# Fitting a Nanobody to a DUF1971 Surface

This site on a bacterial DUF1971 domain-containing protein poses a problem of mixed chemistry. Prolines, phenylalanines and other nonpolar residues lie among lysines, arginines and exposed backbone groups, many of them in loops. A binder has to cover the nonpolar surface while leaving each polar group either a partner or access to water.

The target sequence is: MKVLPEDVRPYKRTPVFTEEMVPPGLLRQHTTKEGAWAKIVVLEGRLLYRILAPEVNEILLTPDQCGVVEPQVPHEVSPDGAVRFFVEFHRVPGE

The binder is a 123-residue nanobody (VHH), which starts as: QVQLVESGGGVVQPGRSLRLSCAASGFSASFFLMGWYRQAPGKQRELVASIFSRTDATNYADSVKGRFTISRDNSKNTMYLQMNSLKPEDTAVYYCAREDFEDGDSFEFATYWGQGTQVTVSS

Here is the predicted structure of the unmutated complex.
């Protein structure tokens, strides 16, 4: 899992989701837009983060371990029990 | 044309109740979150309560748990916030918000805001 580039800045943030509030589009394979990075922040509980390409990689997200989504990389998430999390989108300013 | 219209704000004494309403019109998304946010002067806007269209699951800020109840009347496209045991620290502008989630290969969502309604709790 990559780290966020130093030149990206937050520009959009989802509401906080609980395990019962996750839109179906996050639970199945999806991407971000071109140029859009995402930071998955777990506030409470555990969230399984699956990077689906080039090979499947699974990372358990917790309050101590955020997720980083690279632009256009297919991925999905699934709650591992009770959870509270949000997604914060980042891009190079002006682009 | 989409629209969110809040009502029910006012000035009340501590310990009293208010009920906020948010009427939604023109929306078509099947999966959406609706919620109440509030902003006191000099503070950041914060989530108060939310409800998910698919499950009717609710989420509350810790500061309002047990005092506030969010609900929906789907037949009227209206969301409510019942605010009981109001405290001076609940004084804020309350905003209705809706997040519509698109169903596609790329995760997309749109956020819509109402105009805000003032709630003032003071003796």
């Amino acid at each position: 899992m990559k780290v966020l580039p130093e030149d990206v800045r937050p520009y959009k943030r989802t509401p906080v989701f609980t395990e019962e509030m996750v839109p179906p589009g996050l639970l199945r394979q999806h991407t971000t837009k071109e140029g859009a990075w995402a930071k998955i922040v777990v506030l409470e509980g555990r969230l399984l983060y699956r990077i689906l390409a080039p090979e499947v990689n699974e990372i358990l997200l917790t309050p101590d371990q955020c997720g980083v989504v690279e632009p256009q990389v297919p991925h999905e998430v699934s709650p591992d029990g009770a959870v509270r999390f949000f997604v914060e989108f980042h891009r190079v300013p002006g682009e | 044309q989409v629209q969110l219209v809040e009502s029910g704000g006012g000035v009340v004494q501590p310990g009293r109740s208010l009920r906020l309403s948010c009427a939604a019109s023109g929306f078509s998304a099947s999966f959406f979150l609706m919620g109440w946010y509030r902003q006191a002067p000099g503070k950041q806007r914060e989530l108060v309560a939310s409800i998910f269209s698919r499950t009717d699951a609710t989420n509350y800020a810790d500061s309002v748990k047990g005092r506030f109840t969010i609900s929906r009347d789907n037949s009227k496209n209206t969301m409510y916030l019942q605010m009981n045991s109001l405290k001076p620290e609940d004084t804020a502008v309350y905003y209705c918000a809706r997040e519509d989630f698109e169903d596609g290969d790329s995760f997309e969502f749109a956020t819509y805001w109402g105009q805000g309604t003032q709630v003032t709790v003071s003796s």

Numbering runs sequentially along each chain and follows no antibody scheme. Every structure and outcome here reflects a computed view of the interface, not a laboratory measurement.

All three of the binder's complementarity-determining regions (CDRs) meet the target. CDR1 and CDR2 lie mainly along target residues Pro15 to Pro24, while CDR3 also reaches Lys12, Lys33 and Phe89. Each candidate is made from the best design so far and compared with it.

## CDR1 and CDR2 along the target's Thr18 to Pro24

The first candidate carries F31Y in CDR1 and is superior by the score. Binder Phe31 rests against target Pro24, and tyrosine does the same. Its hydroxyl may suit a partly exposed position, although no new contact accounts for the gain. Tyr31 is carried forward.

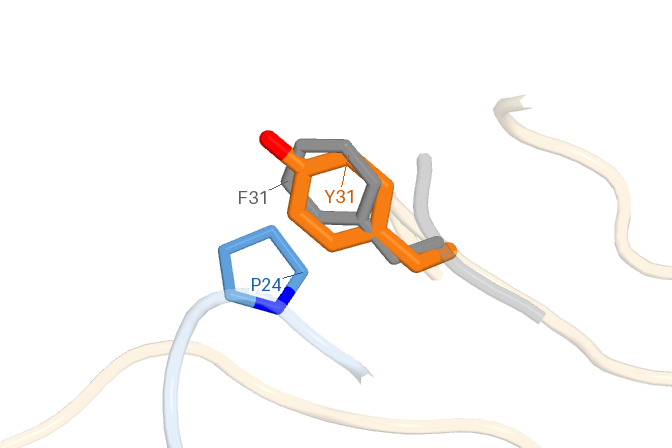
F31Y is shown beside target Pro24, with the old side chain in gray, the new one in orange and the target in blue. Only one of the repeated predictions is pictured each time, with dashes for its possible hydrogen bonds; the text follows the consensus of the predictions, so the two can differ.

N59V, in CDR2, is expected to reduce affinity greatly. In the best design so far, binder Asn59 touches target Thr18 and Met21 and forms a hydrogen bond with Arg84. With valine, the binder can no longer be placed reliably. Valine branches close to the backbone and its side chain cannot form hydrogen bonds, so both shape and polarity may be at fault. Asn59 stays.

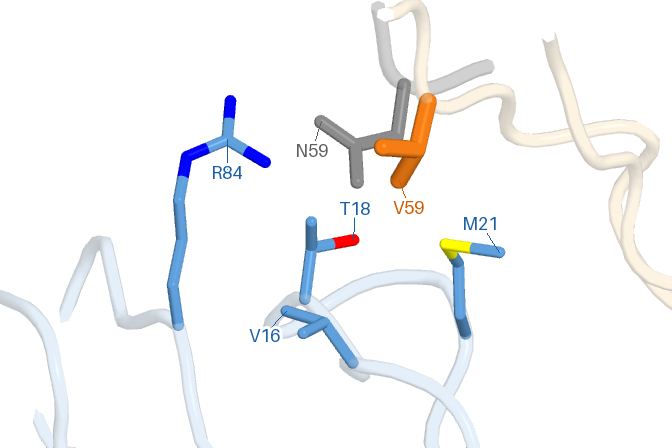
N59V is shown with target Val16, Thr18, Met21 and Arg84.

Another CDR2 edit, F52R, is far inferior by the score. Binder Phe52 covers target Met21 and Val22, whereas the arginine candidate has no dependable predicted arrangement. A charged group is costly to remove from water, and these nonpolar side chains probably offer little in return. Phe52 is retained.

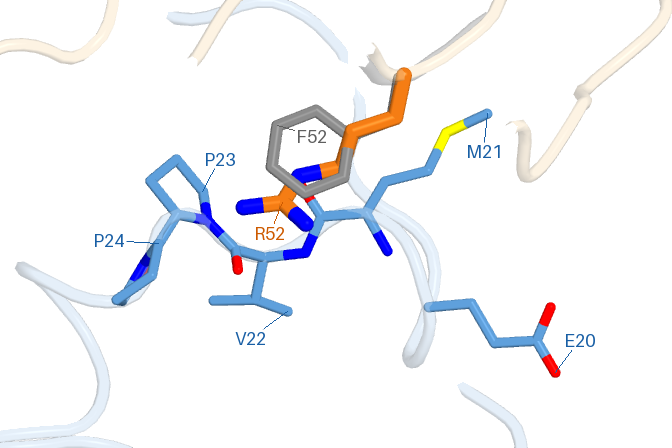
F52R is laid onto the earlier design's pose, beside target Glu20 through Pro24.

## Nonpolar contacts across the three loops

In CDR3, F107K is expected to reduce affinity sharply. The ring of binder Phe107 sits among target Pro23, Leu26, His30 and Phe89, while its backbone forms a hydrogen bond with the backbone of target Thr31. Lysine could in principle keep that bond, yet the modelled complex becomes uncertain. This suggests that the ring's fit among its neighbors matters, and the edit is dropped.

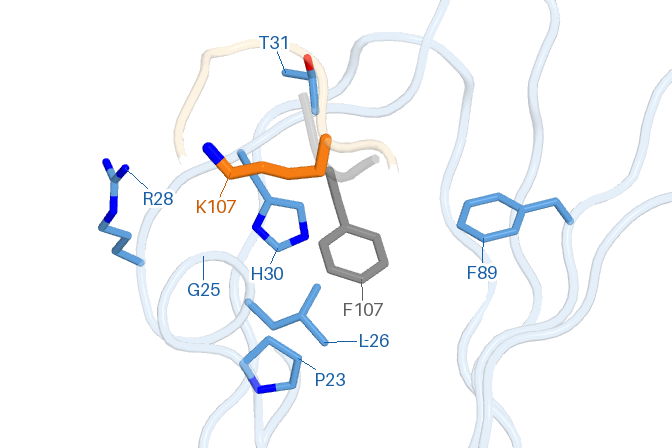
F107K is shown among target residues including Pro23, Leu26, His30, Thr31 and Phe89.

Back in CDR1, Y31L is expected to enhance affinity. Binder Leu31 meets target Pro24 just as tyrosine and phenylalanine do, so the contact does not appear to need an aromatic ring. A smaller aliphatic group may fit the proline more comfortably, though the contacts alone do not distinguish the three. Leu31 joins the best design so far.

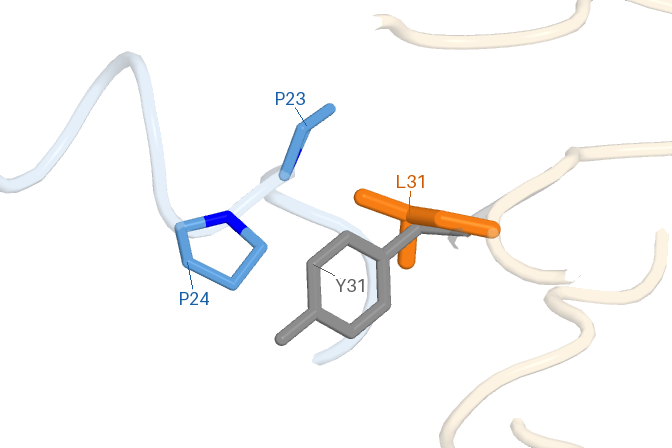
Y31L is shown next to target Pro23 and Pro24.

The candidate with F52V in CDR2 is far inferior by the score. Replacing the ring that lies over target Met21 and Val22 again leaves the binder without a trustworthy placement. Valine is nonpolar, so charge cannot explain both this result and the arginine result. The position more likely needs a broad nonpolar face with enough reach, and Phe52 remains.

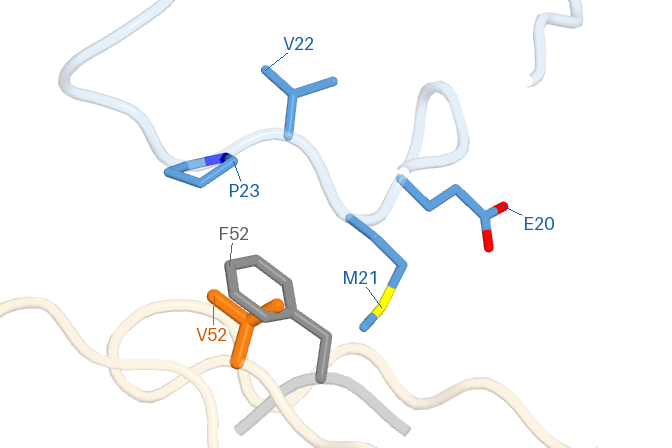
F52V is shown with target Glu20, Met21, Val22 and Pro23.

## CDR3 between the target's prolines and lysines

F101Y adds only a hydroxyl to CDR3, and it is expected to reduce affinity greatly. Both rings at binder position 101 contact target Phe17 and Pro23, so the contacts do not explain the loss. One possibility is that the hydroxyl is crowded, or shielded from water without a hydrogen-bonding partner. Phe101 is kept. The same substitution helps at binder position 31, which shows how much a conservative edit depends on its surroundings.

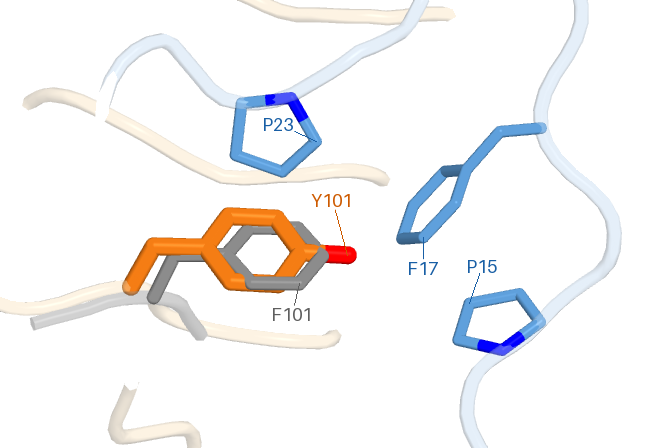
F101Y is shown with target Pro15, Phe17 and Pro23.

Further along CDR3, E108W proves far inferior by the score. Binder Glu108 lies against target Lys33 and forms a salt bridge with it. Tryptophan still touches the lysine but cannot pair with its charge. The added bulk apparently fails to make up for the missing carboxylate, and the edit is set aside.

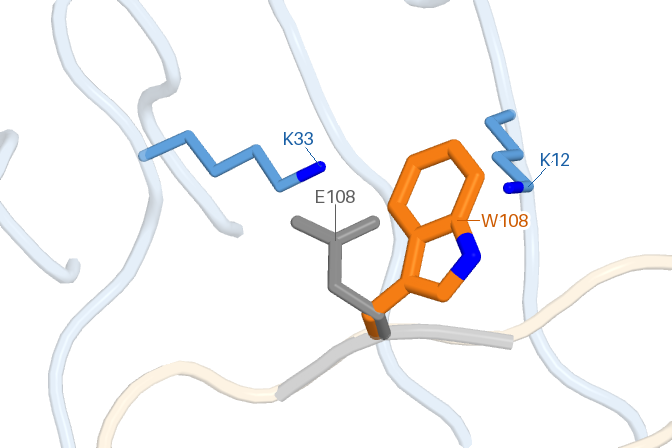
E108W is shown with target Lys12 and Lys33.

D105E, also in CDR3, leaves the score essentially unchanged. Binder residue 105 forms a backbone-to-backbone hydrogen bond with target Thr31 in both versions. Since the side chain takes no part in that bond, it is plausible that an extra methylene matters little. The best design so far keeps Asp105.

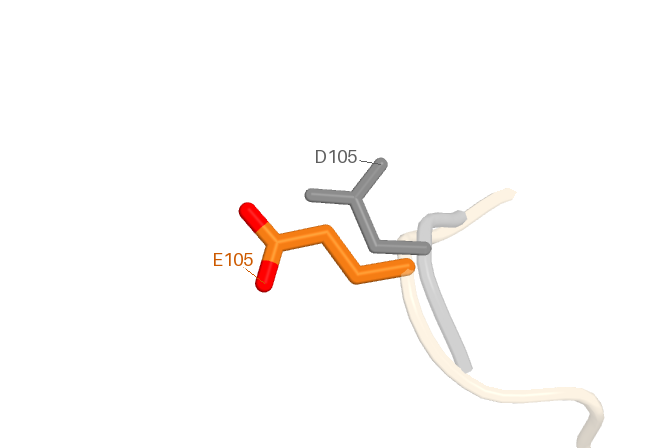
D105E is shown alone, with no target residue near enough to be drawn.

A large reduction in affinity is expected from the CDR3 edit F109Q. Binder Phe109 spreads across target Lys12, Arg13, Thr14 and Phe89, and its backbone forms a hydrogen bond to Lys12. With glutamine, no convincing complex emerges. Lysine and arginine have hydrocarbon stems beneath their charged tips, so this patch may favor a ring more than its residue names suggest. Phe109 stays.

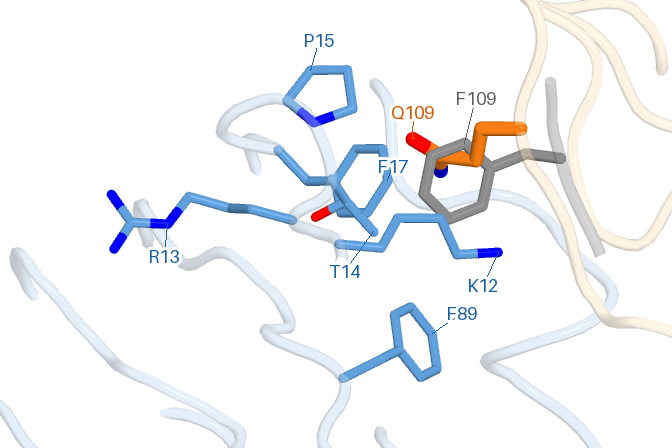
F109Q is shown with target residues including Lys12, Arg13, Thr14 and Phe89.

Near the start of CDR3, E99Y is superior by the score. Binder position 99 touches target Pro15 before and after the edit. The partner is the same, but the chemistry probably improves, because an aromatic face can stack against a proline ring while a carboxylate gains little there. Tyr99 is carried forward.

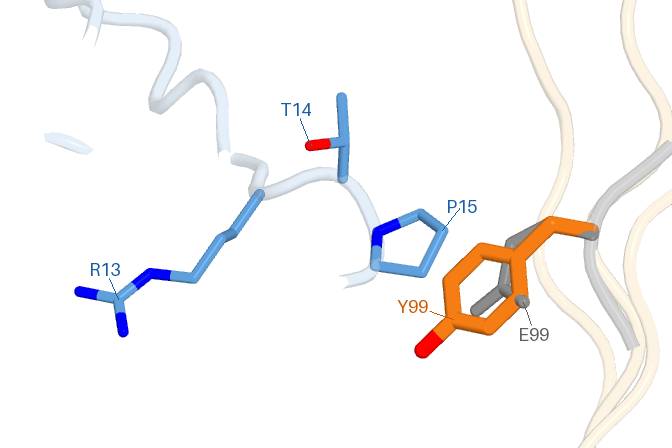
E99Y is shown with target Arg13, Thr14 and Pro15.

The next candidate combines D105P and E108D in CDR3 and is expected to enhance affinity. Binder Pro105 preserves the backbone hydrogen bond with target Thr31. Binder Asp108 still touches target Lys33, but its salt bridge now goes to target Lys12. Elsewhere, binder Glu102 gains a salt bridge with Lys33 and binder Ser106 comes against that lysine, while binder Leu33 loses contact with target Phe17.

Proline may stiffen the loop, and the shorter acid may favor an arrangement in which both lysines have partners. Neither edit is tested alone, so the gain belongs to the pair, and both are kept.

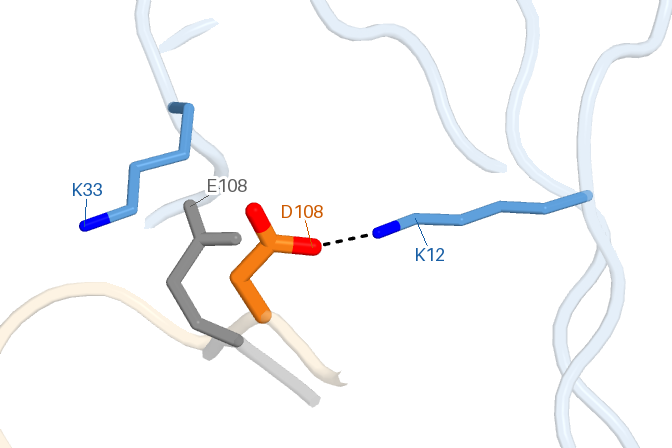
E108D, one of the paired edits, is shown with target Lys12 and Lys33.

## Around the target's Pro23, Thr31 and Phe89

F107H, in CDR3, is far inferior by the score. Binder Phe107 at this stage contacts target Thr14, Pro23, Leu26 and Phe89 and holds its backbone bond to Thr31. Histidine gives up all of these and meets target Gly25 and His30 instead. Target Lys33 also exchanges its salt bridge with binder Glu102 for one with Asp108. Together with the lysine result, this suggests that the position needs a hydrophobic group, for which a smaller, polar ring is a poor substitute. Phe107 is retained.

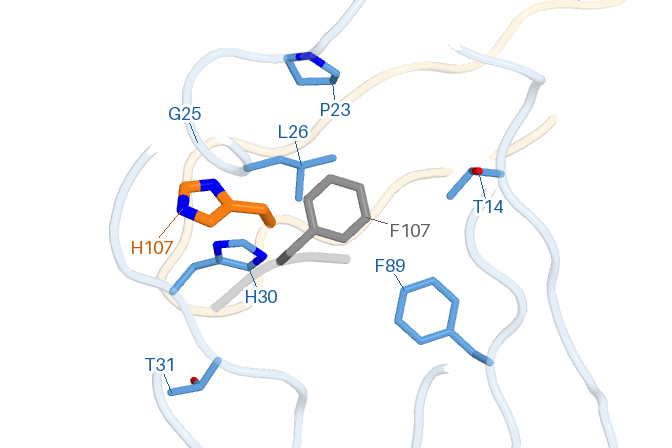
F107H is shown with target Thr14, Pro23, Gly25, Leu26, His30, Thr31 and Phe89.

Pairing L31W in CDR1 with S106R in CDR3 is expected to reduce affinity. Binder Trp31 keeps the contact with target Pro24. Binder Arg106 stays against target Lys33 but lacks the hydrogen bond that serine makes to target Thr31. Binder Phe107 gains contact with target His30, and binder Asp108 gains a salt bridge with Lys33, so new contacts do not guarantee improvement. The lost hydrogen bond, a positive charge beside a lysine or the bulk of tryptophan could each contribute. Their effects cannot be separated, and neither edit is kept.

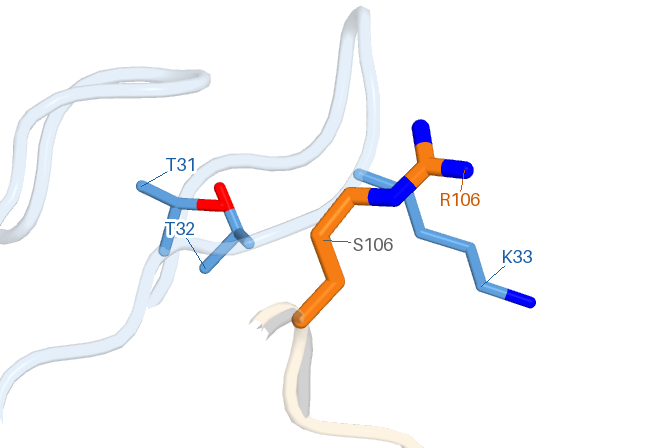
S106R, one of the paired edits, is shown with target Thr31, Thr32 and Lys33.

With F101M in CDR3, the candidate is inferior by the score. Methionine maintains contact with target Phe17 and Pro23 but misses Pro15, which binder Phe101 now reaches. Binder Leu33 regains its contact with target Phe17. The setback is smaller than with tyrosine, although the two edits start from different designs. Both results fit a nonpolar site that prefers a plain, flat ring, and Phe101 stays.

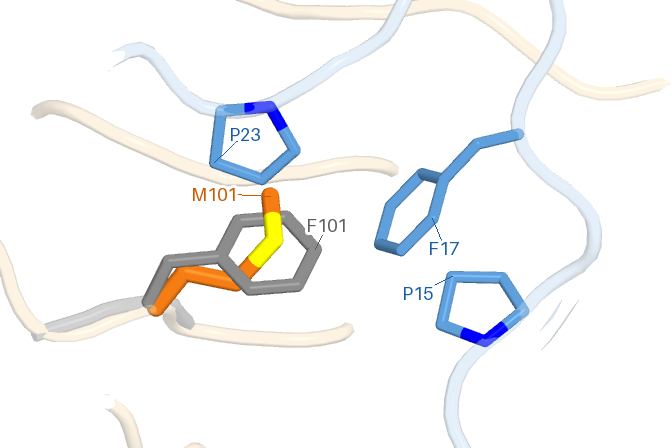
F101M is shown with target Pro15, Phe17 and Pro23.

F52Y in CDR2 and F109S in CDR3 together are expected to reduce affinity greatly. The original rings cover target Met21 and Val22 and the patch around target Lys12 and Phe89, respectively. With both replaced, the binder's position becomes uncertain. Losing the ring at 109 is a plausible cause, given the glutamine result, but the effect of tyrosine alone at 52 remains unknown. Both edits are discarded.

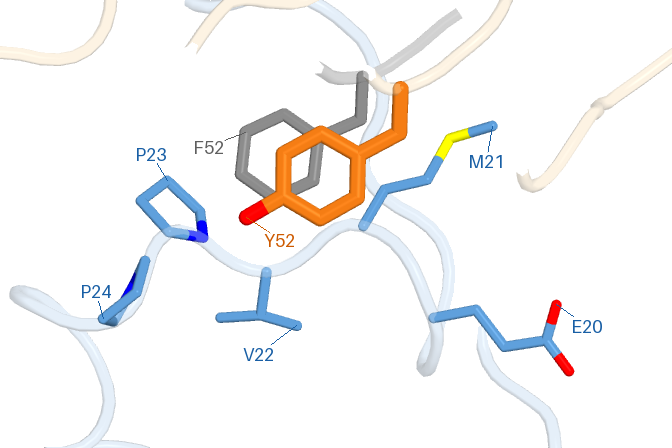
F52Y, one of the paired edits, is shown with target Glu20 through Pro24.

## The interface as a whole

The best design overall is the candidate that adds D105P and E108D, which differs from the start by F31L, E99Y, D105P and E108D. It is far superior to the starting design by the score, and its interface is predicted with confidence.

Its sequence is: QVQLVESGGGVVQPGRSLRLSCAASGFSASLFLMGWYRQAPGKQRELVASIFSRTDATNYADSVKGRFTISRDNSKNTMYLQMNSLKPEDTAVYYCARYDFEDGPSFDFATYWGQGTQVTVSS

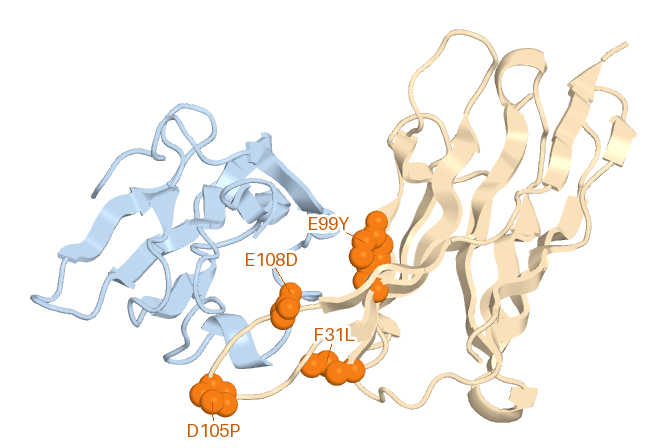
The final complex is shown with the target in pale blue, the binder in pale orange and the side chains changed by F31L, E99Y, D105P and E108D as orange spheres.

The predictions favor an interface carried by four binder phenylalanines. Phe52 covers target Met21 and Val22, Phe101 meets target Pro15, Phe17 and Pro23, Phe107 sits among target Pro23, Leu26 and Phe89, and Phe109 lies along target Lys12 to Thr14. Around them, the preferred binder residues are a moderately sized aliphatic leucine at 31, against target Pro24, and an aromatic tyrosine at 99, against target Pro15.

For the polar contacts, the predictions favor keeping the amide of binder Asn59 and an acid at 108, near target Lys12 and Lys33. Binder position 105 bonds to target Thr31 through its backbone and allows more freedom, with Pro105 and Asp108 favored as a pair. They disfavor small or charged replacements for the phenylalanines, polar groups at 101, 107 and 109, valine at 59, tryptophan at 108, and the combination of Trp31 with Arg106.